# Mutating a minibinder against a 2Fe-2S ferredoxin-type protein

The surface covered by this binder combined a cysteine-rich loop, a short helical stretch and the C-terminal tail of its target, a 2Fe-2S ferredoxin-type domain-containing protein from Gammaproteobacteria. The 88-residue minibinder lay across it using its first and third helices.

Target sequence: MITITFIDHGNHATDVEAEVGTSLMQAAANNAIDGIVAECGGCCSCATCRCYLDEEWVSKVAPAEGMEKAMLECEEDERPHARLSCQVTLTENMNGMTVYLPENQY

Starting binder: QRVRLMILRLWAKKFEIYAEILKEKAKTEKDAEEIAEEFGEHVRERIREILEENGENDEELPERVKRKSIKMLRKYYEVLQEEKAANQ

Predicted complex (target, then binder):
């Protein structure tokens, strides 16, 4: 189990415990984090799972590749460190990671 | 808040449906363009309905989601074609 801190658009922090080997999206959904819904069936194109890694944690997460990277490039949002949370598999190195949520996915 | 969640769930569900349709049926880039336009129109109309049913007045949101939907699904097709070519 590791702890992830989600920061919503209003700067409200929620700490959740999540199992290593599950996705960041699943951690959010299992803990009723607003702004991420687990509707993505694994196609890497889910419009409902975008999040932003805190700068200090980016090096602890494998970078976005392939379809995820392409989908992220479609965003007109210039905010750095964007990820699709369904594509981030939790590891021990992510214990304590801070993740920012957008105001909306659209 | 509740309206936003309704729209988000609709969009995610429809995106997966249309992505699968595109993956199964698009044989040319023109096919993909037509499917993406159908997706964009469908979500625009559904979002418009949700907004009206909930007393919301936002003329820009349906159009923005339509444009984003078309862009994303067409990009999805492009990546599928690049992956196919890379497997030669």

Every structure and outcome here was computed, and none was measured. Each candidate was made from the running best and compared with it, and mutations always refer to the binder.

## Y76M

Y76M likely favored complex formation. On helix 3, the tyrosine had rested against the target's S45 and M67, whereas methionine lay against M67 and M71. A flexible, nonpolar chain may have fitted better between those methionines. Although the binder's R4 lost a hydrogen bond to the backbone of target E103, this candidate became the running best.

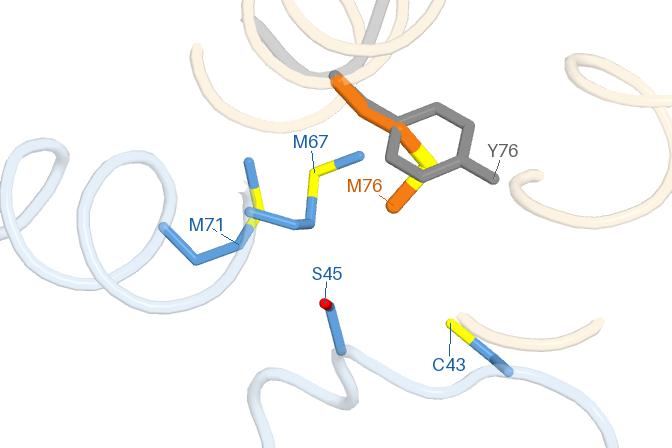
Y76M near target S45, M67 and M71, with the old side chain in gray, the new one in orange and target residues in blue. Here and below, any dashes link polar atoms that lie close in one sampled model; some don't hold up in repeat predictions, and the text doesn't count them.

## K13R

With K13R, the modelled complex seemed just as tightly bound. This helix 1 lysine had no steady target contact, and arginine only grazed the target's E39, which may explain why it added nothing. Lysine was retained.

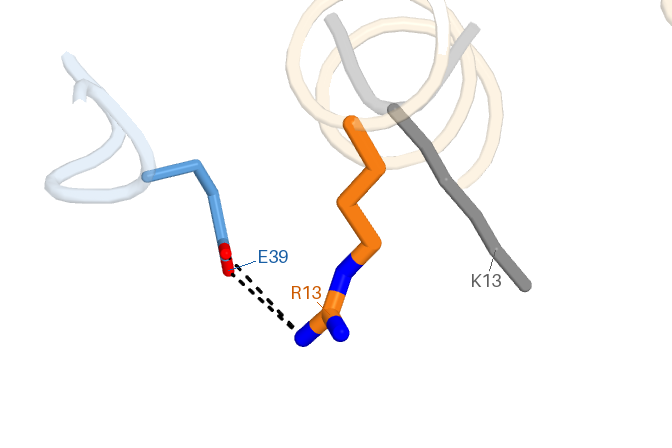
K13R beside target E39.

## R9V

R9V was probably a neutral change for predicted binding. In the starting model, this helix 1 arginine had formed a salt bridge with target E39, but in the running best it merely brushed target V37. Valine brushed E39 instead, so little was apparently at stake. Arginine stayed.

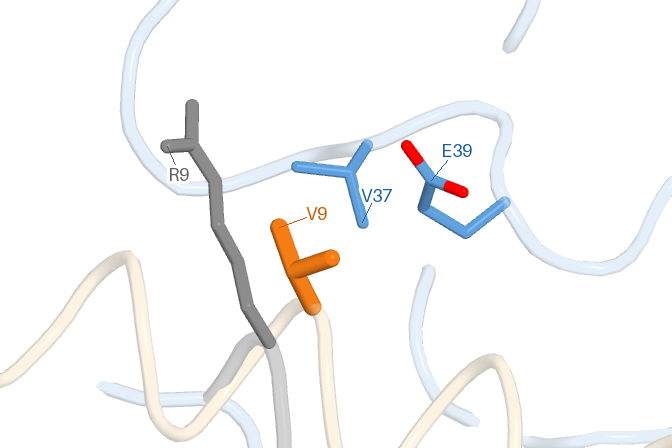
R9V with target V37 and E39.

## R4D

From what the model said, R4D likely enhanced binding. Near the start of helix 1, arginine had only skimmed the target's E103 and Y106. The shorter aspartate hydrogen-bonded to Y106, while the binder's F15 gained contact with target C46. A well-placed hydrogen bond may have mattered more than matching the charge of an acidic surface. R4D was carried forward.

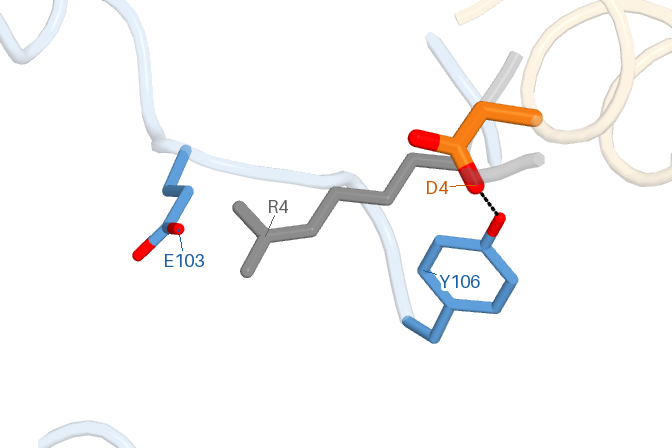
R4D with target E103 and Y106.

## K71H

Once K71H was introduced, the predicted interaction weakened. Both lysine and histidine lay against the target's C74 from helix 3, and helix 1 even gained contacts, so the contacts did not explain the loss. The mutation was dropped.

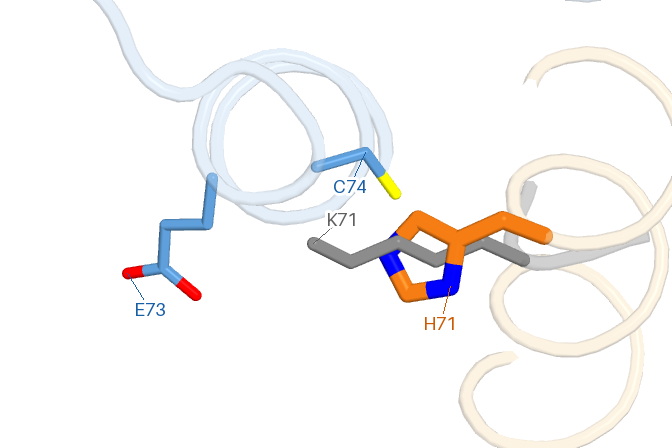
K71H beside target E73 and C74.

## Q1H and M76F

For the Q1H and M76F variant, binding was expected to be weaker than the running best's. At the binder's N-terminus, histidine hydrogen-bonded to target D34, where glutamine had made no steady contact. Phenylalanine, however, kept target M67 while losing S45 and M71, and the binder's W11, F15 and L80 also lost contacts. A rigid ring may fit poorly here, as tyrosine had suggested, but neither mutation was tested alone. Both were discarded.

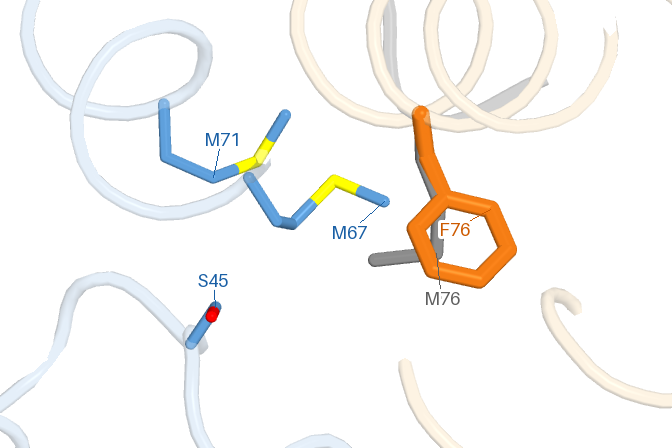
M76F with target S45, M67 and M71.

## K68H

K68H likely disfavored complex formation by a wide margin. Despite the like charge of target R50 nearby, this helix 3 lysine had formed a salt bridge with target E75 and a hydrogen bond to the backbone of Q105. With histidine, the binder could not be placed reliably. Shorter and mostly uncharged, histidine presumably could not bridge those partners. Lysine stayed.

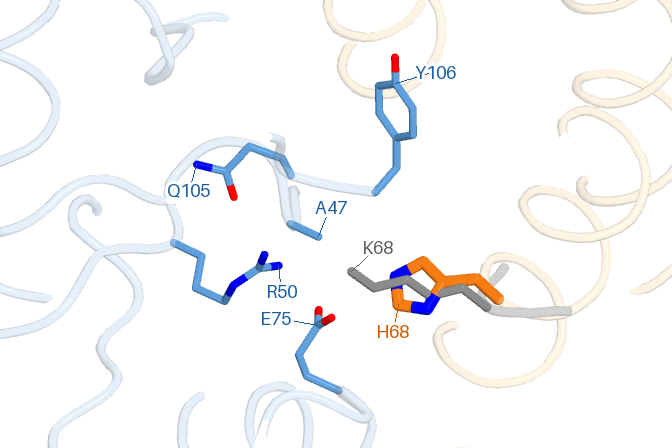
K68H with target R50, E75, Q105 and Y106.

## L61V and K75I

With L61V and K75I, the modelled complex seemed more loosely bound. Both helix 3 positions kept their partners: the target's Y106 for position 61, and its A70, M71 and C74 for position 75. Elsewhere, the binder's K68 lost its hydrogen bond to the backbone of target Q105, and F15 and M72 lost packing. Two beta-branched residues might have disturbed the helix, though their effects could not be separated. Neither was kept.

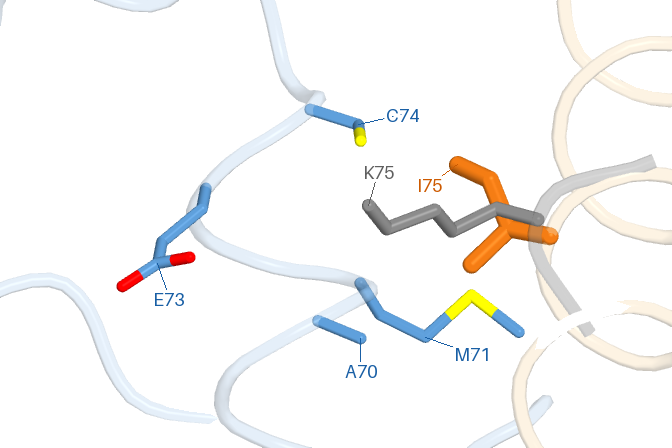
K75I with target A70, M71, E73 and C74.

## R64V and K75R

R64V with K75R probably made a worse binder, going by the prediction. On helix 3, valine gave up the arginine's faint contact with target Y106, while arginine at 75 covered the same target residues as lysine. These small differences did not reveal which mutation was responsible, and both were dropped.

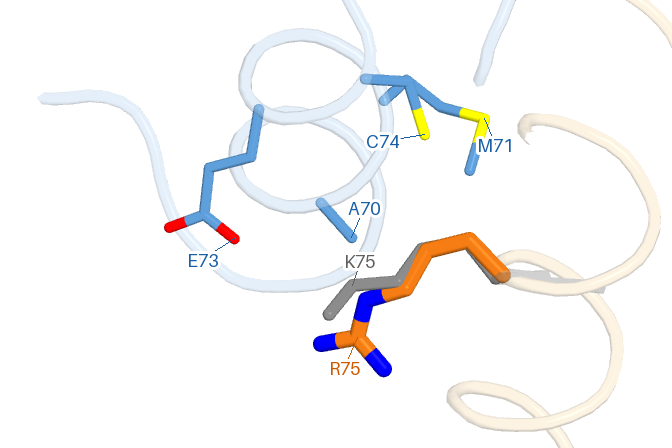
K75R with target A70, M71, E73 and C74.

## R9Y

According to the model, R9Y likely had no effect on binding. Tyrosine settled against the target's E39, where arginine had only grazed V37 and E39, and the binder's Q1 gained a hydrogen bond to target D34. Together with R9V, this suggested a tolerant position. The running best was unchanged.

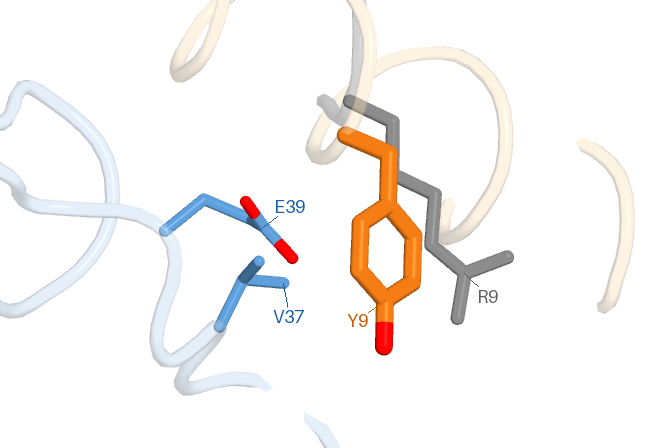
R9Y with target V37 and E39.

## K75E

Once K75E was introduced, the computed interaction weakened. The new glutamate lay against the target's A70, M71 and C74, just as lysine had. With packing preserved, charge was a plausible cause, since the target's E73, E75 and E76 make this stretch acidic. Charge alone would not account for the earlier K75R candidate, but that one also carried R64V. Lysine was retained.

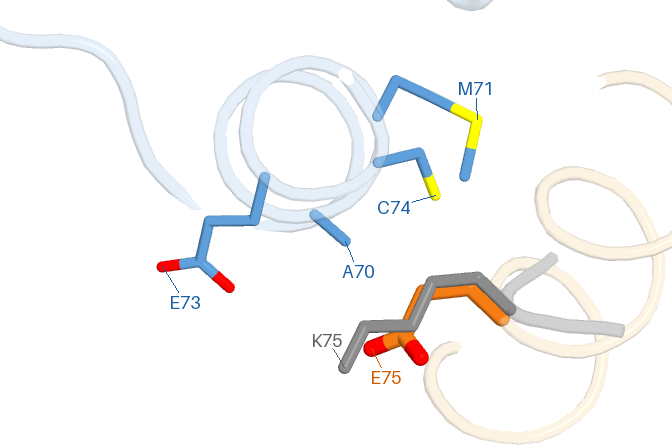
K75E with target A70, M71, E73 and C74.

## L5V and F15I

For the L5V and F15I variant, binding was expected to be on par with the running best's. On helix 1, valine lost the leucine's marginal contact with target V37. Isoleucine only skimmed the target's S45, C46 and A47, against which phenylalanine had rested. The ring was therefore apparently dispensable, at least in this pairing. Neither mutation was adopted.

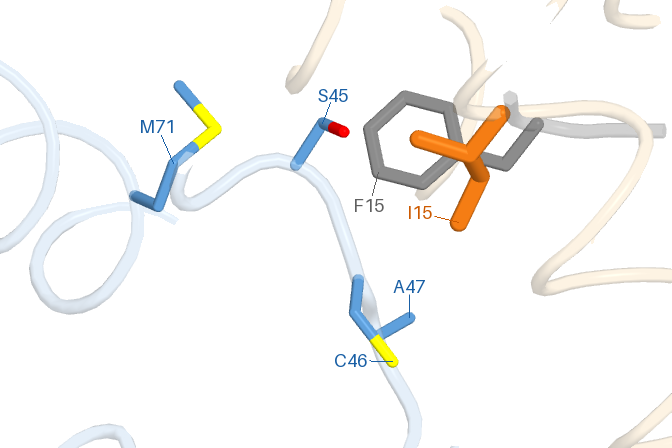
F15I with target S45, C46 and A47.

## A12I

A12I likely disfavored complex formation. Like alanine, isoleucine sat against the target's E39 and T48, but its helix 1 neighbours shifted. The binder's W11 traded target A47 and Y106 for T48, and F15 lost A47. The extra bulk may have propped the helix away from the loop, and alanine stayed.

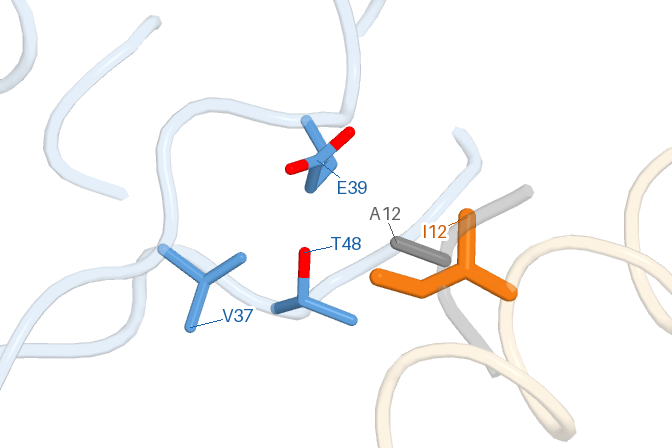
A12I with target V37, E39 and T48.

## L5R and L8D

With L5R and L8D, the modelled complex seemed more tightly bound. Leucine at 5 had hardly reached target V37, whereas arginine formed a salt bridge with the target's D34 and a hydrogen bond to the backbone of E103. Leucine at 8 had lain against the target's V37, Q105 and Y106. Aspartate there contacted V37, N104 and Q105 and hydrogen-bonded to the backbone of Q105 and Y106.

Exposed backbone offers polar partners that leucine's side chain cannot use, so helix 1 may now have held the tail more precisely. The credit belonged to the pair, which became the running best.

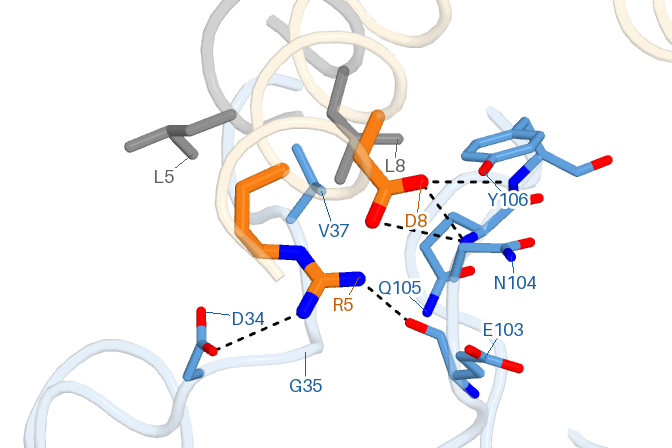
L5R and L8D with target D34, V37 and E103 through Y106.

## L73I

L73I was predicted to give a much worse binder. This helix 3 leucine had no steady target contact, yet the variant yielded no trustworthy bound arrangement. The contacts offered no explanation, although beta-branching might have upset the binder's own packing. Leucine was kept.

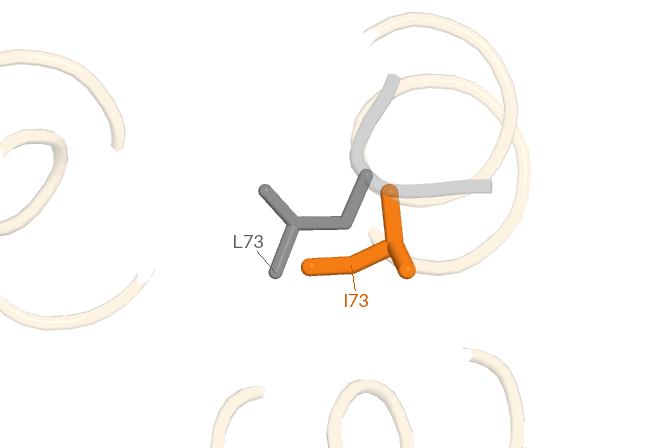
L73I laid onto the earlier design's pose, with no target residue close enough to be drawn.

## K68I

From what the model said, K68I likely diminished binding. Lysine had by now linked a salt bridge to target E75 with hydrogen bonds to the backbone of Q105 and Y106. Isoleucine could make none of these and lay against target E76. A new salt bridge from the binder's R67 to that glutamate apparently did not compensate. As with histidine, the result pointed to a need for lysine's reach and charge, and the mutation was dropped.

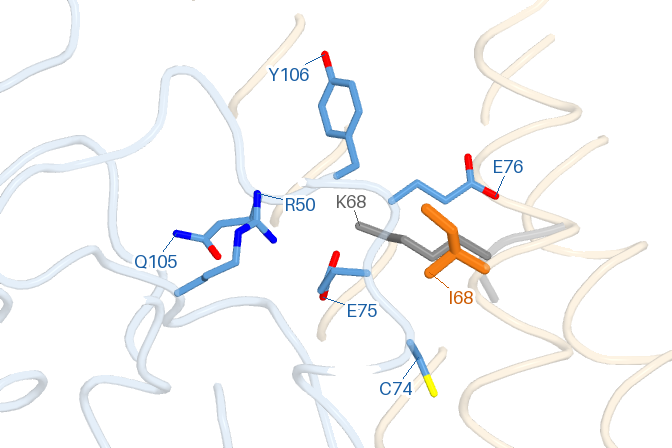
K68I with target E75, E76, Q105 and Y106.

## R5Y and K75V

Once R5Y and K75V were introduced, the predicted interaction weakened sharply. Tyrosine made no steady contact, forfeiting the arginine's salt bridge to target D34 and hydrogen bond to the backbone of E103. Valine still lay against the target's A70, M71 and C74. The lost polar links were an obvious suspect, but every other candidate altered at 75 had also fared worse, so both mutations may have contributed. Neither was kept.

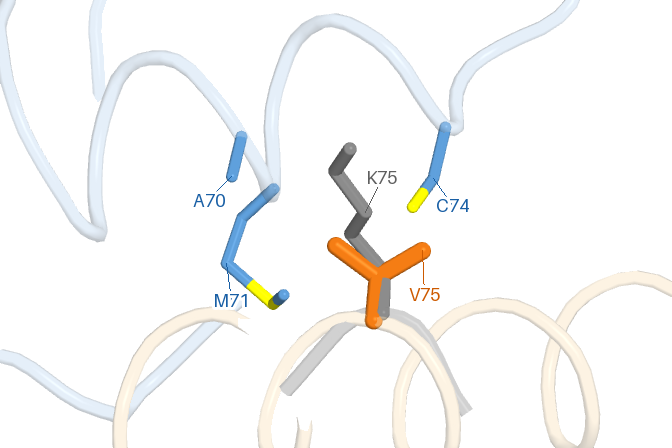
K75V with target A70, M71 and C74.

## E16H

For the E16H variant, binding was expected to match the running best's. This helix 1 glutamate had only brushed the target's E39 and C40, and histidine brushed just C40, consistent with a peripheral position. Glutamate stayed.

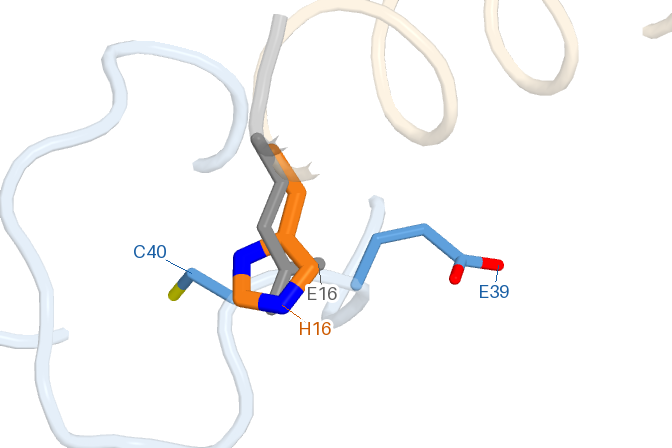
E16H with target E39 and C40.

## The final design

The overall best carried R4D, L5R, L8D and Y76M. Its interface was modelled with confidence, and it was predicted to bind far better than the starting design.

Final binder: QRVDRMIDRLWAKKFEIYAEILKEKAKTEKDAEEIAEEFGEHVRERIREILEENGENDEELPERVKRKSIKMLRKMYEVLQEEKAANQ

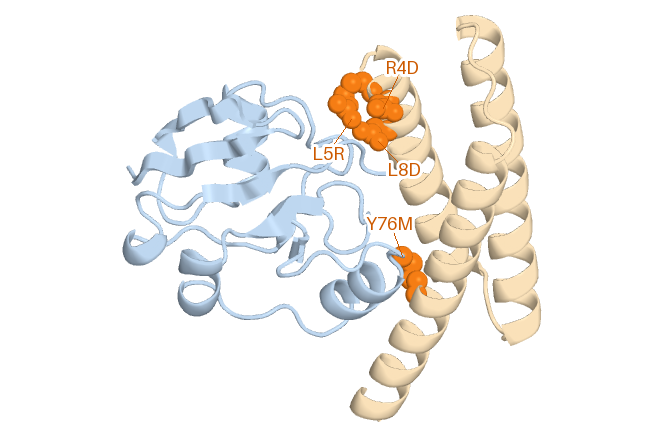
The whole final complex, with the target in pale blue, the binder in pale orange and side chains that differ from the start as orange spheres.

## What this target wants from a binder

The predictions favored a polar grip on the target's tail. The binder's D4 hydrogen-bonded to target Y106, and R5 and D8, which arrived together, engaged target D34 and the tail's backbone. Binder K68 tied that backbone to target E75. The binder's I7, W11, L61 and V65 surrounded target Y106, although their individual contributions went untested.

Against the target's cysteine-rich loop, the predictions favored a small residue at binder position 12. Against its helical stretch, they favored flexible methionine at 76 and lysine at 71 and 75. Binder positions 9, 13 and 16 tolerated the substitutions tried, as did 15 alongside L5V.

The changes to avoid, by these predictions, were replacing the binder's K68, adding bulk at 12, and placing histidine at 71, an acid at 75 or probably an aromatic ring at 76. The binder's L73 was also best left alone, even though it made no steady contact with the target.